User: What surface does this nanobody cover on its target, a DUF4397 domain-containing protein from Bacteroidota?

Target: MKSVKASLFIGLMLFFFASCNKPDSGASEPYPKQVNITYRVSSTMTNSLGLITYDNETGGQSSVSNPALPYSKTITKTVDKYDIITLGYFVNPAQTVKLEIVVDNQVVKSQVYTVPNAAMSYTFQ

Starting nanobody: QVQLVETGGGLVQAGGSLRLSCAASGNTSGIYLMGWFRQAPGKQRELVAAITRRGNPYYADSVKGRFTISRDNTKGSVYLQMNSLKPEDTAVYYCAANSIGPSDNSRSYWGRGTQVTVSS

Modelled complex:
Amino acid sequence: MKSVKASLFIGLMLFFFASCNKPDSGASEPYPKQVNITYRVSSTMTNSLGLITYDNETGGQSSVSNPALPYSKTITKTVDKYDIITLGYFVNPAQTVKLEIVVDNQVVKSQVYTVPNAAMSYTFQ
Amino acid sequence: QVQLVETGGGLVQAGGSLRLSCAASGNTSGIYLMGWFRQAPGKQRELVAAITRRGNPYYADSVKGRFTISRDNTKGSVYLQMNSLKPEDTAVYYCAANSIGPSDNSRSYWGRGTQVTVSS
Repeated sequence: MKSVKASLFIGLMLFFFASCNKPDSGASEPYPKQVNITYRVSSTMTNSLGLITYDNETGGQSSVSNPALPYSKTITKTVDKYDIITLGYFVNPAQTVKLEIVVDNQVVKSQVYTVPNAAMSYTFQ
Repeated sequence: QVQLVETGGGLVQAGGSLRLSCAASGNTSGIYLMGWFRQAPGKQRELVAAITRRGNPYYADSVKGRFTISRDNTKGSVYLQMNSLKPEDTAVYYCAANSIGPSDNSRSYWGRGTQVTVSS
């Protein structure tokens, strides 16, 4: 009698766990996960003297001096929920600059700036 | 908000040196990039040097080898050591910073500037 009730409870828990463990069809992979991050920078001018900075795959910051525009850099990084990645620039002269962060081929942040320096971030949800 | 205050400008002979300091105050936790711009009379403001939070420097070609930027994140300060100064370096020097707020919007902050005059 006791083993039958315990077996039914275990069976319901296993069925319930199997149903609850099913990933949402529209949701991203659970954390921690490996993602491809593309940093993109474009401008109304092609001859830009300045600096691009971004968070790299090792947890540090990388810089590119006097990059050719449009600029694109793809990294592969393992991320946790609420990790922050940042993309920034300084340019001379002041110009219209577009910054984009792309995660697994989806643009997650896109901003247009008209100031000589700006930065933006994306926080993994 | 962030306020930036420059010090260390002045009059110096060509070949001399000056050290500029910029102190950031207010809510400085969001500051990402800091740097120095300069503006000579009748000219556009130009980027001189910049430094990332982790200390990676950038220099305009006109100042490479003569100027050194450094940053103290504990004090919220940025410094510009200017050696081998030339009359062409005469300008108002502005400290600049950008920050990223809770909504991930960038803000730009500027100091009032400090005059550097290099006489021949």

Reply: It covers a face made mostly of beta strands, where small and polar target residues such as Thr53, Gln61 and Ala119 lie alongside the hydrophobic Leu51 and Phe90. Numbering is sequential along each chain and follows no antibody scheme. All structures and outcomes here are computed predictions, not measurements.

User: After Ala50Trp, how well does the nanobody bind?

Reply: Probably far less well than before. In CDR2, the binder's Ala50 rests against target Phe90. With tryptophan there, the model finds no reliable binding arrangement, which suggests that the large ring cannot fit where a methyl group does. The starting design remains the current lead.

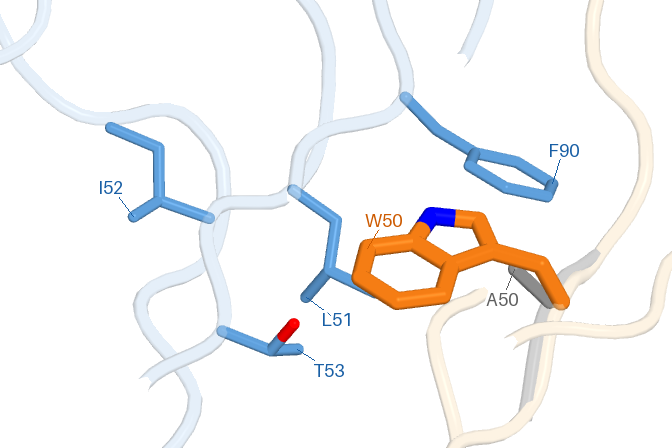
Ala50Trp is laid onto the earlier pose near target Leu51, Thr53 and Phe90, with the old side chain gray, the new one orange and target residues blue. Throughout, dashed lines are the polar contacts of just the one model drawn; the text follows the consensus of the predictions, so the two can differ.

User: Would Ser103Thr count as an affinity-maturing substitution?

Reply: No, predicted affinity stays about flat. Ser103, in CDR3, only grazes target Lys109, and threonine makes no lasting contact, so the extra methyl group seems to have little to act on. The substitution is not kept.

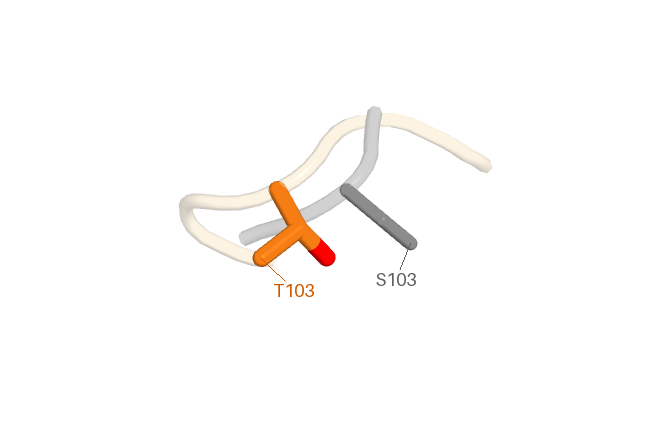
Ser103Thr is shown with no target residue near enough to draw.

User: Do Ser103Asp and Ser108Tyr together strengthen the hold on the target?

Reply: Yes, they strengthen predicted binding, and this variant becomes the current lead. In CDR3, Asp103 hydrogen-bonds through its backbone to target Lys109. Binder position 108 trades serine's hydrogen bond to the backbone of target Asn117 for a tyrosine lying against target Val115, Pro116 and Asn117. An aromatic ring plausibly suits that partly nonpolar loop, but neither substitution can be credited alone.

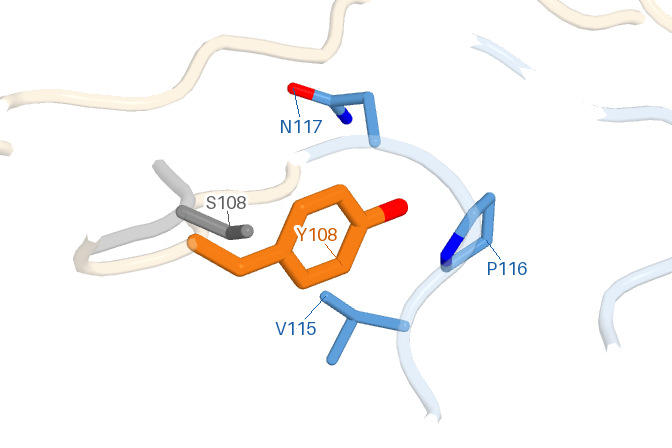
Ser108Tyr is shown beside target Val115, Pro116 and Asn117.

User: Does Tyr58Pro sacrifice binding strength?

Reply: Yes, a great deal of predicted strength is lost. Tyr58, in CDR2, spreads over target Gly50, Leu51, Ser65 and Asn66, and hydrogen-bonds to the last. Proline reaches only target Leu51 and Ser63. Its shorter reach and constrained backbone may both cost it, and Tyr58 stays.

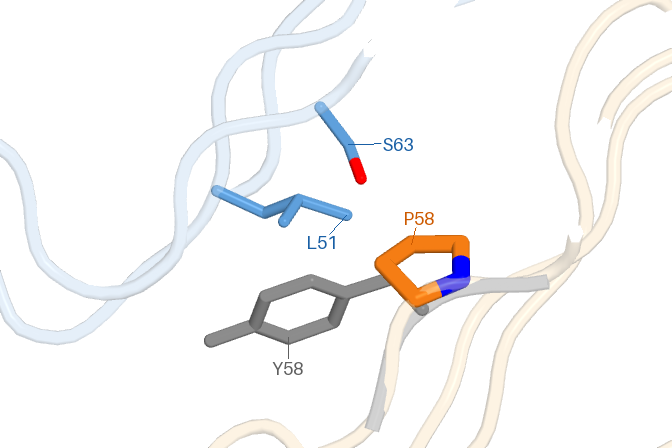
Tyr58Pro is shown near target Leu51 and Ser63, with the old binder laid onto the new pose.

User: Is the Leu33Met variant a stronger binder than the current lead?

Reply: Yes, it is predicted to be stronger, and it takes over. Leu33, in CDR1, touches target Thr53, Gly88, Tyr89 and Phe90. Methionine keeps these and also reaches target Leu51, so its longer, flexible chain probably fills this patch better.

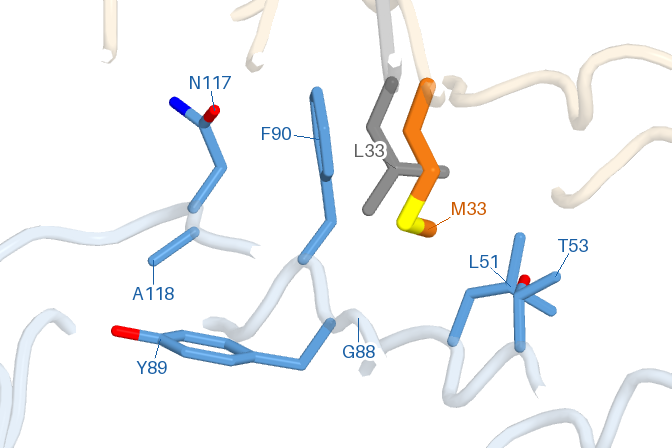
Leu33Met is shown with target Leu51, Thr53, Gly88, Tyr89 and Phe90.

User: How well does the binder do after Ser106Met?

Reply: It probably binds much less well. Ser106, in CDR3, sits against target Tyr113, Ala118 and Ala119, bonding to the Ala119 backbone through both its hydroxyl and its own backbone. Methionine keeps those neighbours but loses the hydrogen bonds, which likely hold the loop in place. Ser106 is retained.

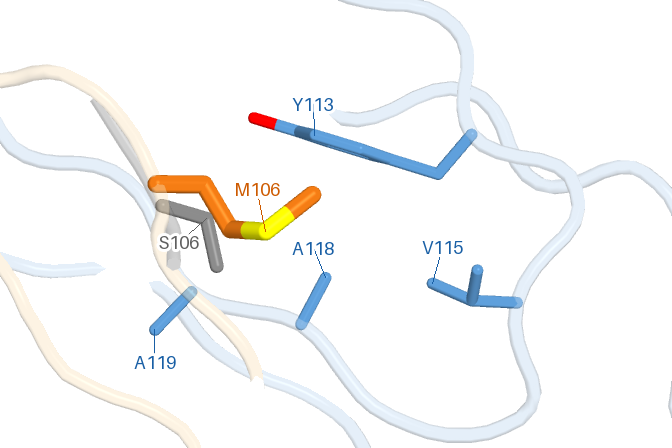
Ser106Met is shown among target Tyr113, Val115, Ala118 and Ala119.

User: Would Asn98Trp with Asp104His mature affinity?

Reply: No, the pair sharply erodes predicted affinity and is dropped. In CDR3, Asn98 hydrogen-bonds to target Asn117, while Asp104 bonds to target Lys109, Ser121 and Thr123. The variant cannot be placed on the target with confidence. Bulkier rings may disrupt these polar contacts, though either substitution could be responsible.

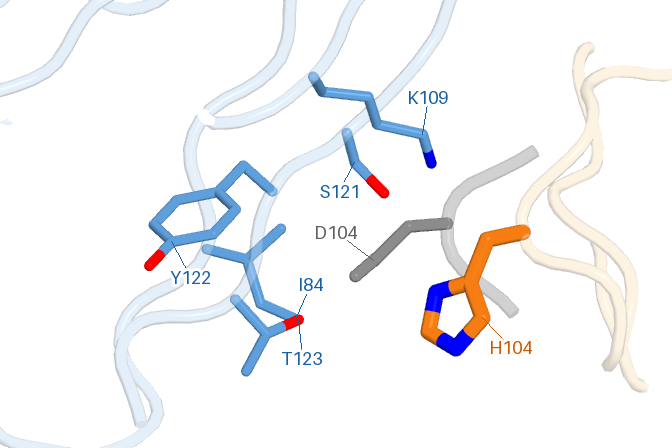
Asp104His is shown with target Lys109, Ser121, Tyr122 and Thr123.

User: Do Tyr32Ala and Asn56His tighten the binder's grip?

Reply: No, modelled binding gets much weaker, and neither is kept. Tyr32, in CDR1, contacts target Thr53, Gln61, Thr86 and Ala119, whereas alanine has no stable contact. In CDR2, Asn56 only brushes the target, and histidine gains a hydrogen bond to the backbone of target Gln61. Losing the tyrosine is a plausible cause, but this variant does not separate the two.

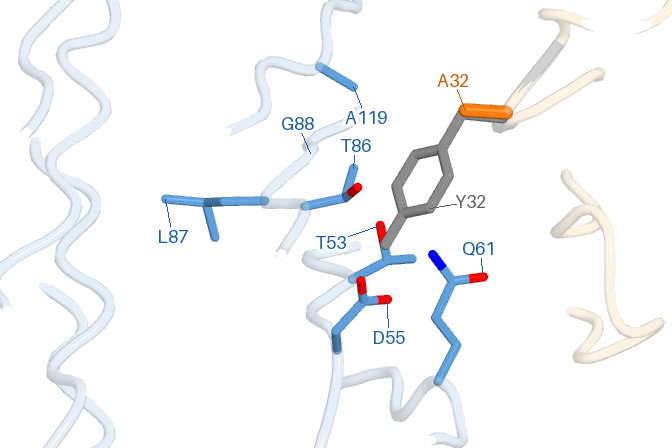
Tyr32Ala is shown near target Thr53, Gln61, Thr86 and Ala119.

User: Does Asn105Asp give up binding strength?

Reply: No, predicted strength improves, making this the current lead. Asn105, in CDR3, hydrogen-bonds to target Lys109, yet aspartate makes no persistent contact. Elsewhere, binder Tyr32 gains bonds to the backbones of target Asp55 and Thr86 and loses its bond to target Gln61. A longer-range attraction between aspartate and the lysine is possible, but the local contacts do not explain the gain.

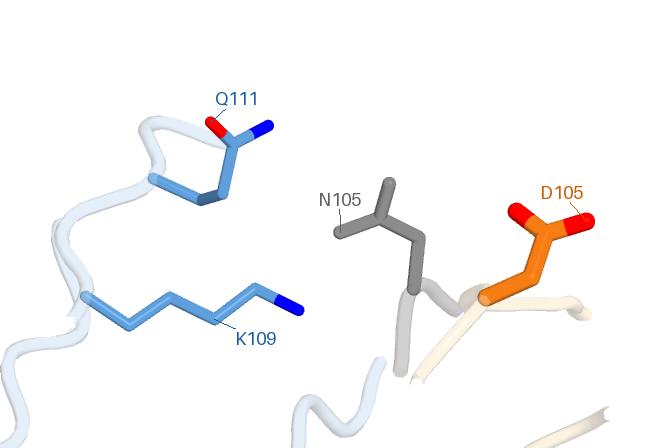
Asn105Asp is shown near target Lys109 and Gln111.

User: Is the Asn98Ser variant stronger than the current lead?

Reply: No, it is predicted to be far weaker, so Asn98 stays. The binder's asparagine lies along target Asn117, Ala118 and Ala119 and hydrogen-bonds to the Ala118 backbone. Serine bonds to target Asn117 and touches Ala118 but seems too short for the rest. Binder Tyr32 also loses its bonds to target Asp55.

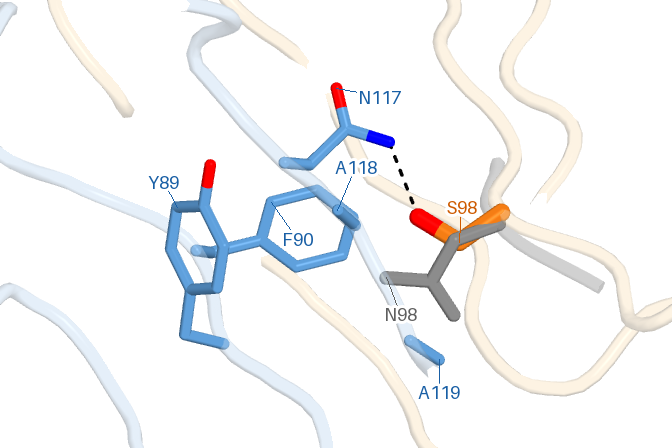
Asn98Ser is shown with target Asn117, Ala118 and Ala119.

User: After Thr52Ser, how well does it bind?

Reply: Probably better than before, and this variant becomes the current lead. Either residue at this CDR2 position touches target Thr53. The gains are nearby: binder Ala50 now meets target Leu51, and binder Asn56 hydrogen-bonds to target Ser63. Removing a methyl group may let CDR2 settle closer.

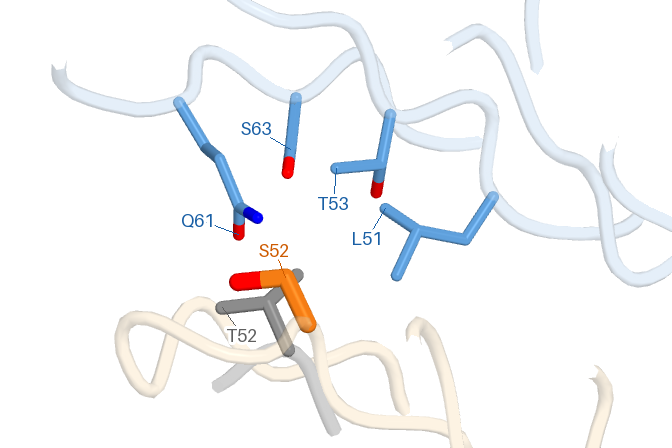
Thr52Ser is shown among target Leu51, Thr53, Gln61 and Ser63.

User: Would Asn98Thr be an affinity-maturing change?

Reply: No, computed affinity falls steeply, and the change is discarded. Threonine still bonds to target Asn117 and touches Ala118 and Ala119. Like serine, however, it lacks asparagine's bond to the target's Ala118 backbone and the bond from its own backbone to Asn117. Binder Tyr32 again lets go of target Asp55. A short hydroxyl side chain apparently cannot replace the amide.

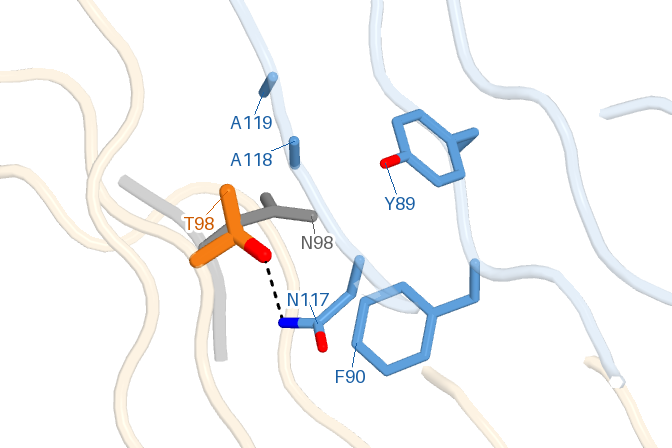
Asn98Thr is shown beside target Asn117, Ala118 and Ala119.

User: Does Ala50Glu strengthen the hold on the target?

Reply: No, binding is expected to be far weaker, and alanine stays. The binder's Ala50 nestles against target Leu51 and Phe90, while glutamate yields no trustworthy complex. Burying a charge there would be costly, and since tryptophan also fares badly, limited room is the likely shared problem.

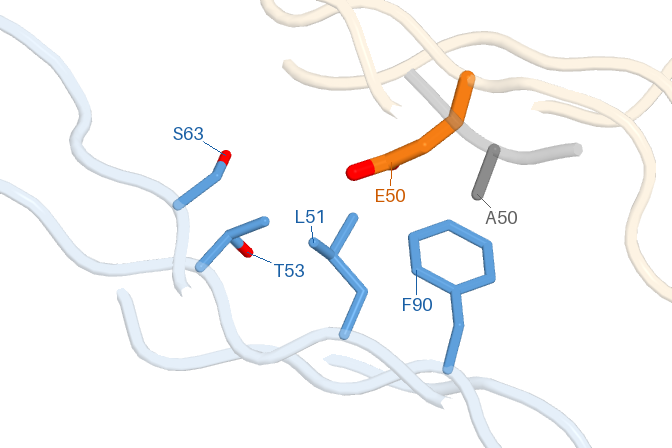
Ala50Glu is shown with target Leu51, Thr53, Ser63 and Phe90.

User: Does Arg53Val sacrifice strength?

Reply: Yes, predicted strength drops, so arginine is kept. Arg53, in CDR2, leans on target Gln61, which valine scarcely reaches. Binder Tyr32 also rearranges its hydrogen bonds, losing those to target Asp55. The longer side chain may help seat this side of the interface.

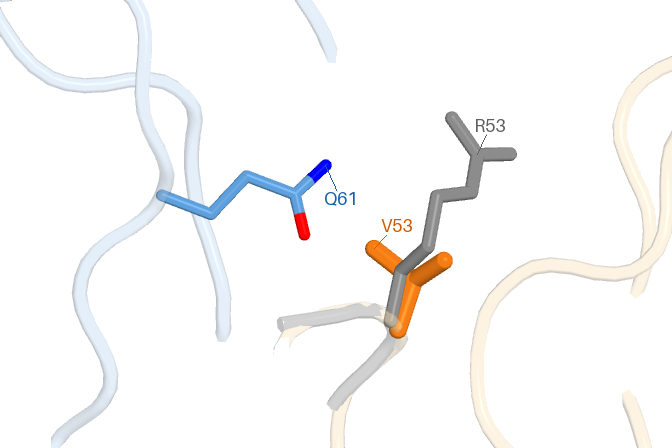
Arg53Val is shown next to target Gln61.

User: Is the variant with Tyr58Asp and Asp104Ser a stronger binder than the current lead?

Reply: No, it is modelled as much weaker and is not adopted. Binder Asp58 touches target Leu51 and bonds to Ser65, but gives up tyrosine's contacts with target Leu49, Gly50 and Asn66. Binder Ser104 bonds to target Lys109 but loses aspartate's hold on target Ser121, Tyr122 and Thr123. Both sites lose coverage, so the cost cannot be assigned to just one.

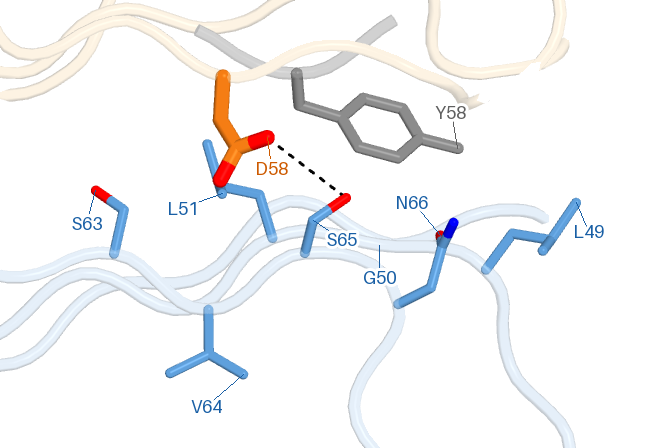
Tyr58Asp is shown with target Leu49, Gly50, Leu51, Ser65 and Asn66.

User: Which design is best overall?

Reply: The one carrying Leu33Met, Thr52Ser, Ser103Asp, Asn105Asp and Ser108Tyr. It is predicted to bind far better than the start, with a confidently modelled interface.

Final nanobody: QVQLVETGGGLVQAGGSLRLSCAASGNTSGIYMMGWFRQAPGKQRELVAAISRRGNPYYADSVKGRFTISRDNTKGSVYLQMNSLKPEDTAVYYCAANSIGPDDDSRYYWGRGTQVTVSS

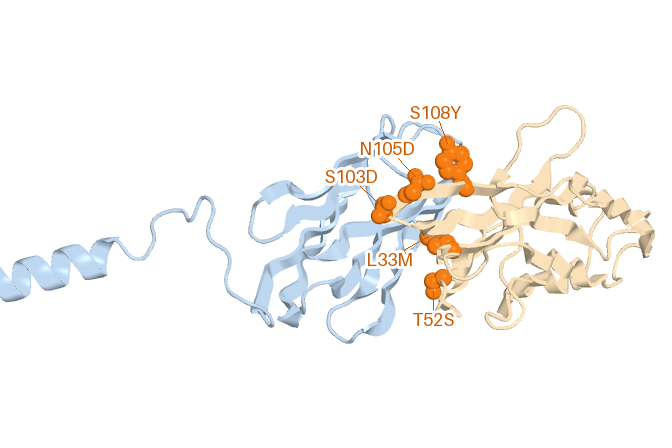
The final complex is shown with the target pale blue, the binder pale orange and side chains that differ from the start as orange spheres.

User: What does this target want from a binder?

Reply: The predictions favor close nonpolar packing around target Leu51 and Phe90, supplied by a flexible methionine at binder position 33 and a tiny alanine at 50, with a small serine nearby at 52. They also favor a broad aromatic side chain at binder position 58 and a long arginine at 53. The binder's Tyr32 and Tyr108 look useful too, though that evidence comes from paired substitutions.

Along target Asn117 to Thr123, they favor hydrogen bonding from CDR3: an amide at 98, a small hydroxyl at 106 and, less certainly, aspartate at 104. Aspartate is also preferred to asparagine at binder position 105, for unclear reasons.

In the binder, the predictions argue against bulk or charge at 50, proline at 58, valine at 53, serine or threonine at 98, and a long nonpolar chain at 106.